The target is bacterial NADH-quinone oxidoreductase subunit E.

Target sequence: MPETRLKKILSVFEGKRGGLVSILQRVQEEFGYLPEDALAEIADFLRLPASEVFSVATFYAHFYLTRRGDHLVRVCQGTACYVRGARDILETAQHRLGIKTGQTTKDYKYSLERVACVGSCAMAPVAMIDDDVHAKMTPLKMNELLAKNKEKGSEGGLP

Starting minibinder: SLRLEFFLAILKLLENQHSLSFEQLKEILRILLEYGANSSDQKQQKVKVFVRFVYRRSEDKERFKRAFREVLDENPELKEIFDDVFQ

Backbone model:
Amino acid sequence: MPETRLKKILSVFEGKRGGLVSILQRVQEEFGYLPEDALAEIADFLRLPASEVFSVATFYAHFYLTRRGDHLVRVCQGTACYVRGARDILETAQHRLGIKTGQTTKDYKYSLERVACVGSCAMAPVAMIDDDVHAKMTPLKMNELLAKNKEKGSEGGLP
Amino acid sequence: SLRLEFFLAILKLLENQHSLSFEQLKEILRILLEYGANSSDQKQQKVKVFVRFVYRRSEDKERFKRAFREVLDENPELKEIFDDVFQ
């Protein structure tokens, strides 16, 4: 029960001063993101307006308010990548996954993001899938990578 | 910091939207959405979550939604980003 897990986290902070950021970090560690219902309950627990809780959760980049995918697809949008067709790569990923940047697929296998320069313009255009860097991307290569990583998620990480 | 306190002030005004005229509500929404539009993909998504949150808790949901729609209609850049908030 998500409600039970949240109450257990909050009980650690009972009777203690402050703790909004610490509570948010613990909740995100447990659930992978900050559910709206959890934010409302955190606000009630701390006797804070919901706006204050949401402002902190929105302001800090490492907090997520939506559930994240098993795999993170990042497409470089740096100047060199843009000149060499990174927009087409991003559009291919969006079409294949059925989502816009910043979103997560309905089956929760993929999240899609744009990123700034990844440090090597000679490799442009660049995309990353989790920790794997892929250079000289094309729309065809993006389609192939997304098909391949779909099977990784279904195997549960076995070699 | 001043950025966090400014953002908090905008969100507090939206929580107390009853004290705002319709035009003031539109102006506060426009400011919030412009802040989101000039931010990362993730912060844009978070602004969308907050707008939905405020809408669901609004006493006059139709007034809020109409103000939001009018801001988008008047600001094509924001419409491209935020048109999917309510559908």

All structures here are predicted, and every verdict on binding is computed from them rather than measured.

The first mutant is E15→L, in binder helix 1, where the glutamate hydrogen-bonds to both the side chain and backbone of target S51. What it produces is much weaker predicted binding than the starting design, which remains the current lead. No reliable pose emerges, but leucine cannot make either bond, and that is the likely cost.

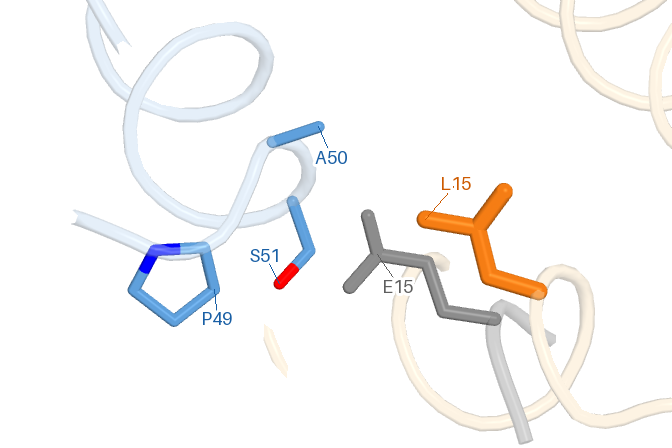
E15→L beside target P49, A50 and S51, with the old side chain gray, the new one orange and target residues blue. These views use one predicted model apiece and draw its polar contacts as dashes; the text goes by what most predictions agree on, which may be fewer bonds.

Next, L11→I is paired with E80→D. In helix 1, L11 rests against target S51, F54 and S55, while E80, in helix 5, has no stable contact. The pair is predicted to be detrimental to binding and is dropped. I11 touches only S51, and D80 finds no partner. Isoleucine's branching may fit this surface less well, though neither mutation is tested alone.

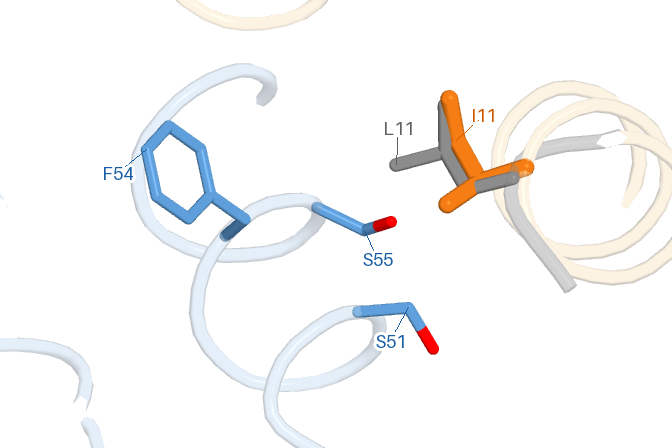
L11→I with target S51, F54 and S55.

Q45→E alters a helix 3 glutamine that lies against G102, in a target strand. Predicted affinity improves, and this mutant becomes the current lead. E45 keeps G102 and also touches and hydrogen-bonds to target Q103, although binder L8 loses target S51. Carboxylates are good hydrogen-bond acceptors, so the new bond plausibly explains the gain.

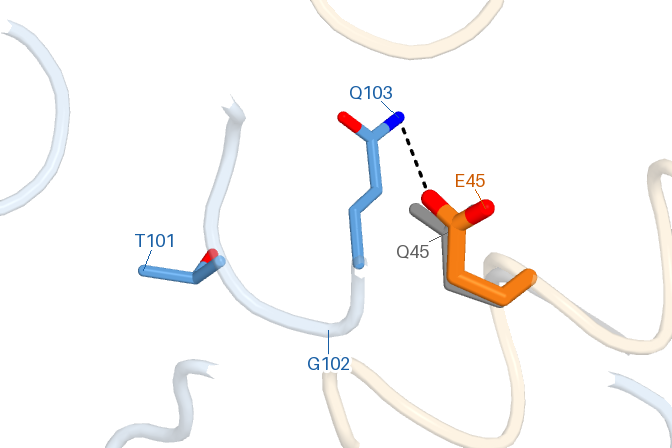
Q45→E with target T101, G102 and Q103.

D41→E and Q42→S come together in helix 3. D41 hydrogen-bonds to target T101 and forms a salt bridge with target R114; Q42 touches target Y64 and bonds to the G102 backbone. The result is far weaker modelled binding, and both are discarded. No pose can be trusted. Lengthening one side chain and shortening its neighbour may misalign these polar contacts, but the blame cannot be divided.

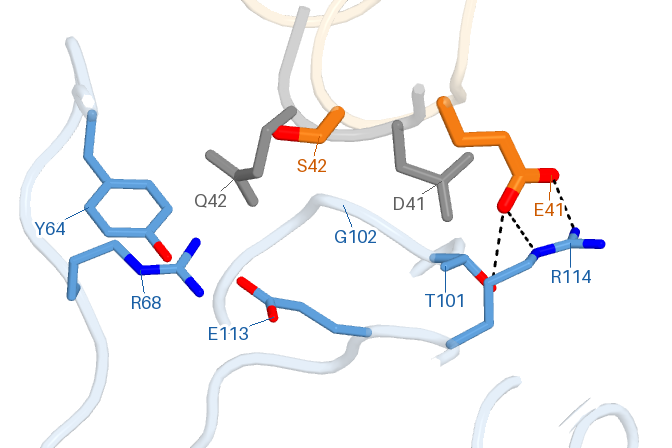
D41→E and Q42→S with target Y64, R68, T101, G102, E113 and R114.

K46→Y replaces a helix 3 lysine that hydrogen-bonds to the backbone of target A57, Y60 and F63 and lies against T58 and L65. It is predicted to be highly detrimental, so K46 stays. The mutant has no dependable pose. Lysine's ammonium group can serve several carbonyls where the target helix ends, which a rigid tyrosine with one hydroxyl probably cannot imitate.

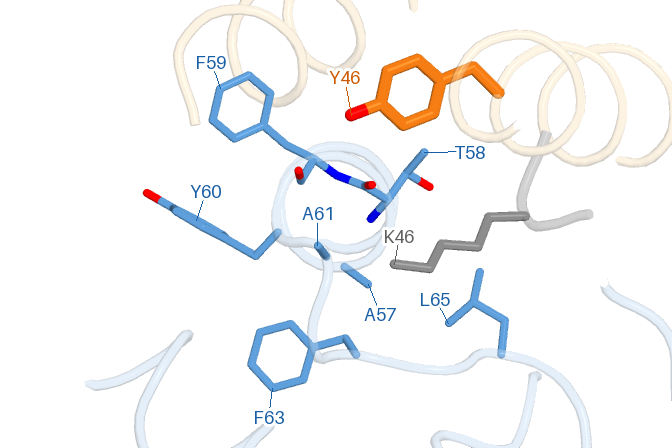
K46→Y, laid onto the earlier design's pose, with target A57 through A61, F63 and L65.

F53→Y adds a hydroxyl to a helix 3 ring that contacts target E36, A50 and F54. Predicted affinity declines from the current lead, which stands. Y53 keeps E36 and F54 but loses A50, and binder L11 loses target F54. The hydroxyl gains no hydrogen bond and may displace the ring.

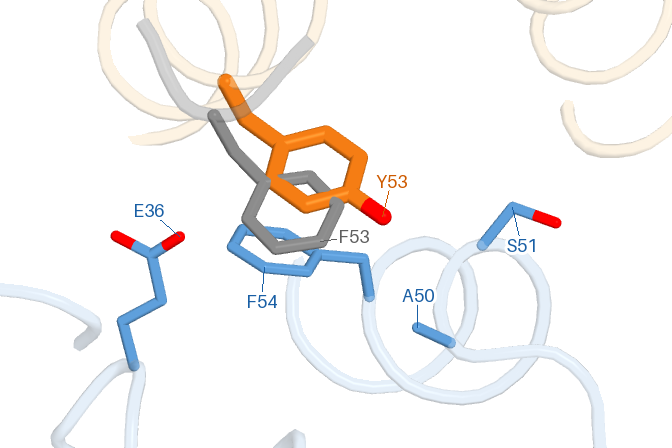
F53→Y with target E36, A50, S51 and F54.

S1→G changes the binder's N-terminal residue, which only grazes target F59. Modelled binding is essentially unaltered, and the mutation is not kept. Glycine makes no lasting contact, suggesting that the serine contributes little.

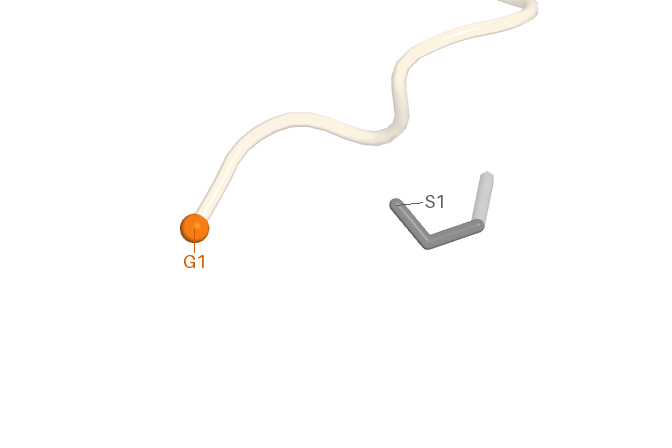
S1→G, with the old binder laid onto the new pose and no target residue near enough to draw.

The next mutant combines K12→R and F53→W. In helix 1, K12 brushes target S51, while F53 sits against target E36, A50 and F54. Together they are predicted to be beneficial, and both enter the current lead. R12 lightly touches S51 and E52; W53 retains all three contacts and adds a hydrogen bond to E36. Unlike tyrosine, the indole seems to offer a donor without sacrificing packing, although its share of the gain cannot be separated from the arginine's.

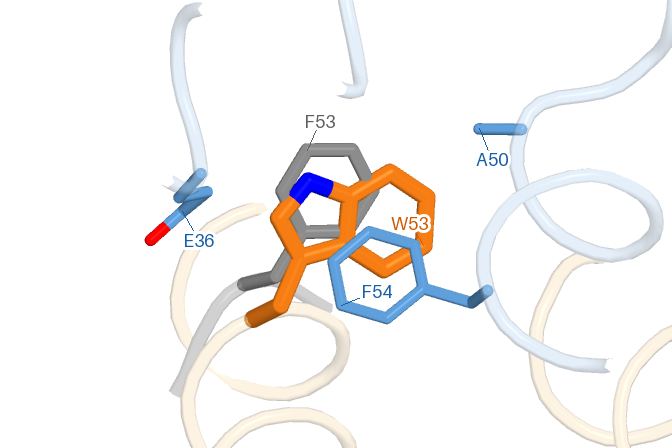
F53→W with target E36, A50 and F54.

R56→K swaps the helix 3 residue that forms a salt bridge with target E36. Computed affinity falls below the current lead's, so arginine stays. K56 still makes the bridge, and the contacts therefore do not explain the decline. Arginine's broader charged group may simply hold the carboxylate better.

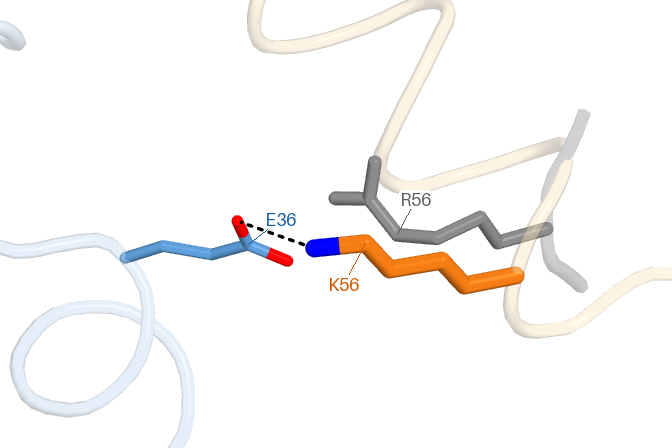
R56→K with target E36.

E15→I puts a branched hydrocarbon in place of the glutamate bonded to target S51. It yields weaker predicted binding and is set aside. I15 touches S51 without hydrogen bonds. Binder W53 gains S51, but binder L4, L11 and K43 lose target S55, F54 and T58 respectively. The glutamate's bonds may help seat the wider interface.

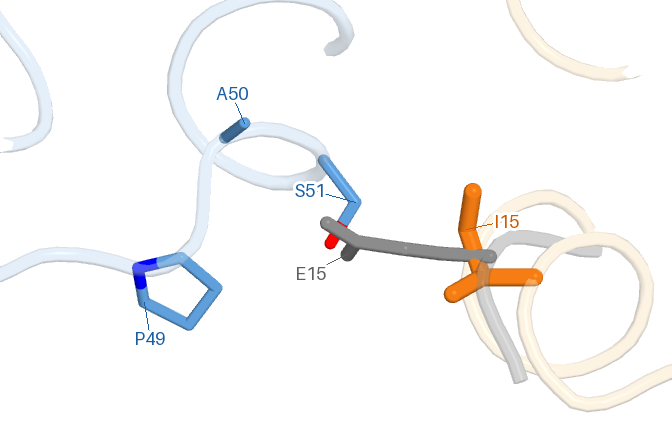
E15→I with target P49, A50 and S51.

L4→F enlarges a helix 1 residue that rests on target S55 and F59. The mutation is predicted to benefit binding and joins the current lead. F4 keeps both contacts and reaches target V56, so the larger ring probably covers more of this hydrophobic patch.

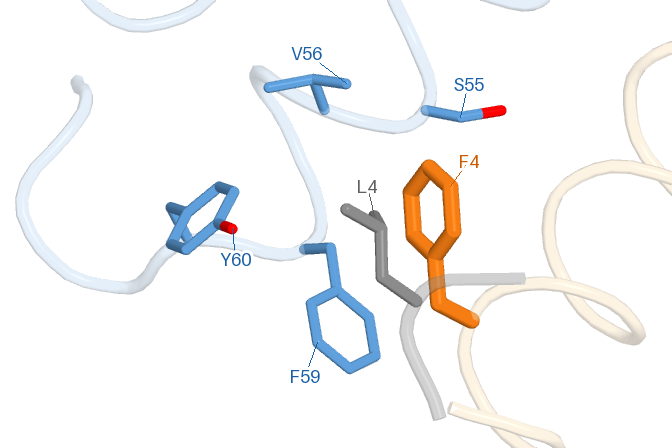
L4→F with target S55, V56, F59 and Y60.

R3→S shortens the neighbouring binder residue, which only skims target F59. Predicted affinity shows no real departure from the current lead, which keeps R3. Serine makes the same marginal contact, so the arginine's length and charge appear dispensable.

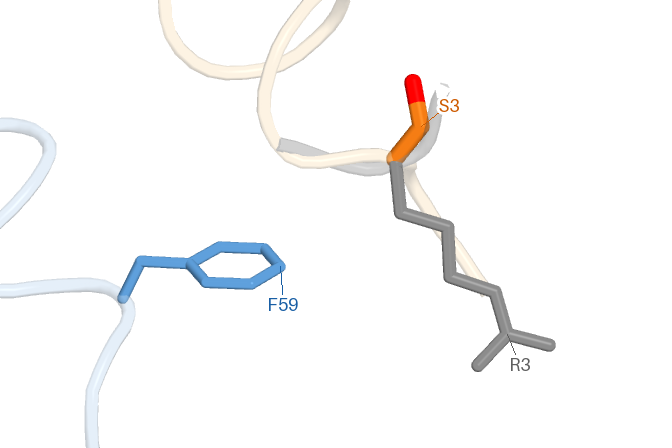
R3→S with target F59.

E15→L is now applied to the current lead, where E15 hydrogen-bonds to target S51 and the backbones of A50 and S51. It produces far weaker modelled binding and is rejected. This time there is a pose to read: L15 touches S51, but all those bonds are gone. Binder L8 gains S51, while L11 and K43 lose target F54 and T58. As with isoleucine, nonpolar contact seems a poor substitute for hydrogen bonding here.

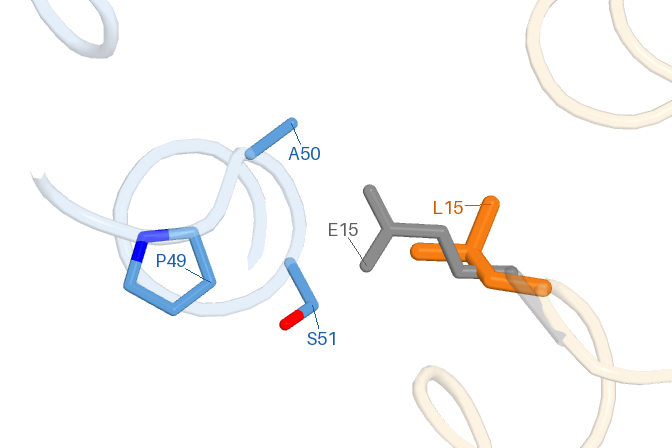
E15→L with target P49, A50 and S51.

K43→R changes a helix 3 lysine that lies against target T58 and F59 and bonds to the F59 backbone. It is predicted to be neutral for binding and is not adopted. R43 trades the packing for backbone hydrogen bonds to both residues, suggesting that either long, positive donor serves.

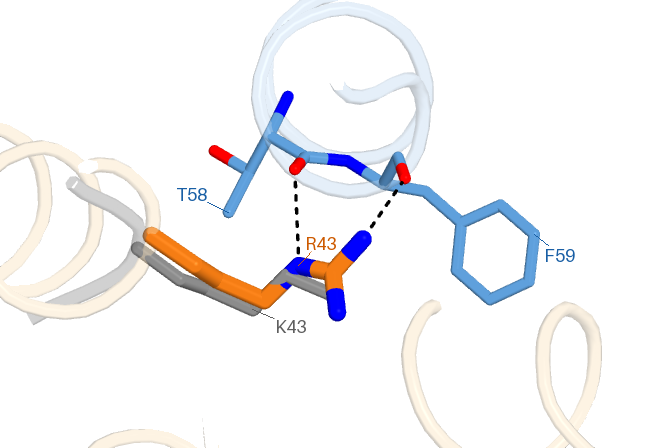
K43→R with target T58 and F59.

R3→M places a nonpolar side chain at the position skimming target F59. Computed affinity declines sharply, and the current lead is unchanged. M3 makes the same faint contact, and binder L8 gains target S51. Neither accounts for the drop, and lost charge alone is unlikely to, since serine is tolerated.

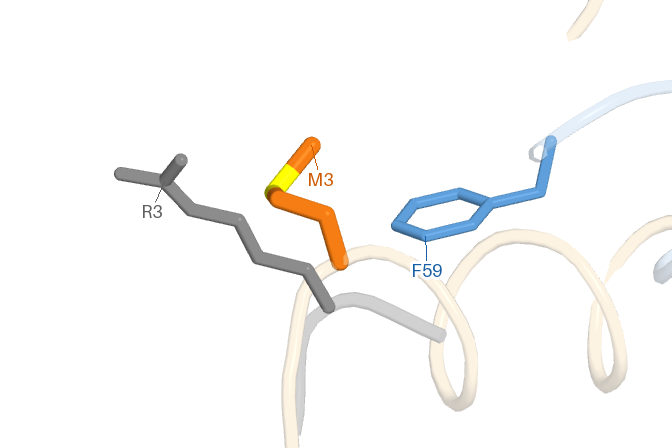
R3→M with target F59.

K43→D reverses the charge of the residue against target T58 and F59. The outcome is much weaker predicted binding, so K43 remains. D43 scarcely reaches T58 and loses F59, though binder L11 gains target S51. Unlike lysine or arginine, a short carboxylate cannot donate to a backbone carbonyl, which is the probable reason.

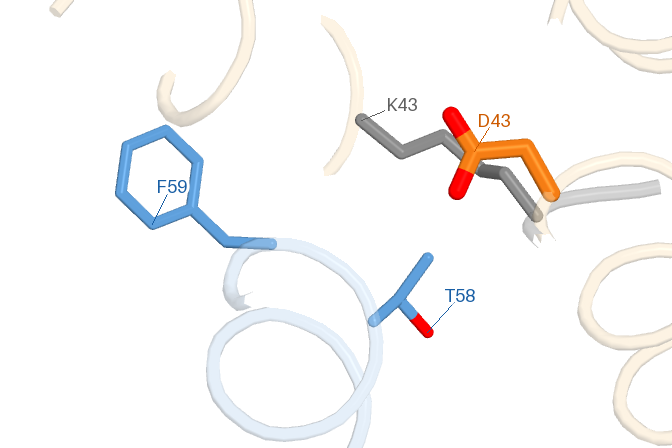
K43→D with target T58 and F59.

D41→I replaces the aspartate that bonds to target T101 and pairs with R114. It is predicted to be strongly detrimental and is not kept. I41 merely grazes T101 and G102; binder Q42 also loses its bond to G102, and E45 its packing against Q103. The aspartate likely anchors this whole polar cluster.

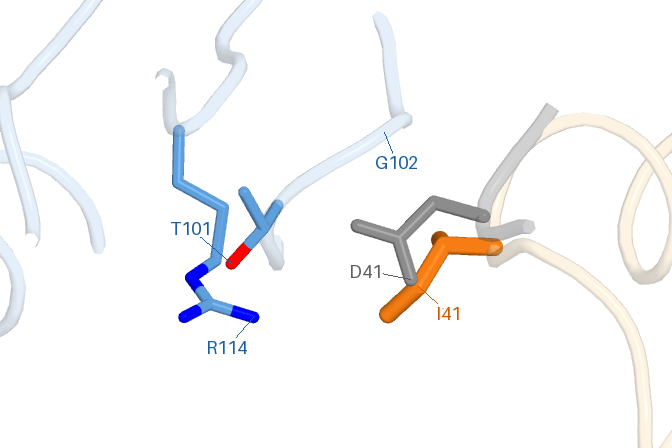
D41→I with target T101, G102 and R114.

The best design overall carries L4→F, K12→R, Q45→E and F53→W, and is predicted to bind far better than the starting design, with a confidently modelled interface.

Final sequence: SLRFEFFLAILRLLENQHSLSFEQLKEILRILLEYGANSSDQKQEKVKVFVRWVYRRSEDKERFKRAFREVLDENPELKEIFDDVFQ

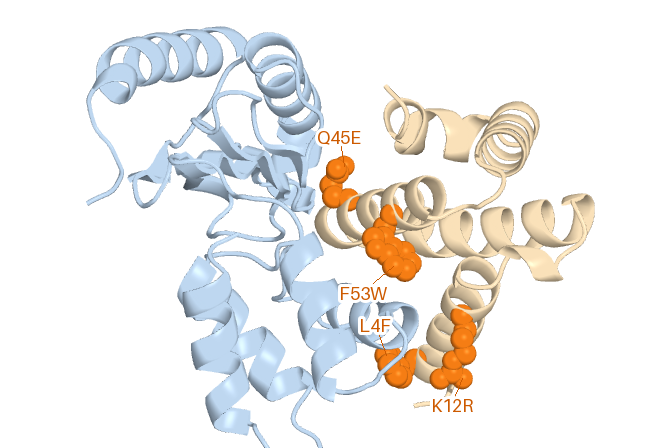
The final complex, target pale blue and binder pale orange, with side chains that differ from the start as orange spheres.

The predictions favor a binder that lays hydrophobic side chains from helices 1 and 3 along the target helix spanning A50 to F59. Binder position 4 prefers phenylalanine, alongside F7, L8, L11 and F50. Tryptophan at 53 and arginine at 12 are favored as a pair. In the final model R12 forms a salt bridge with target E52, while W53 keeps its packing but no longer shows the E36 hydrogen bond.

Around that core, the predictions favor specific polar partners: glutamate at 15 for target A50 and S51, aspartate at 41 for T101 and R114, glutamate at 45 for Q103, and arginine at 56 for E36. The target backbone near the helix end suits lysine at 46 and lysine or arginine at 43. They disfavor aliphatic residues at 15 or 41, aspartate at 43, tyrosine at 46 or 53, lysine at 56 and, for reasons the contacts leave unclear, methionine at 3.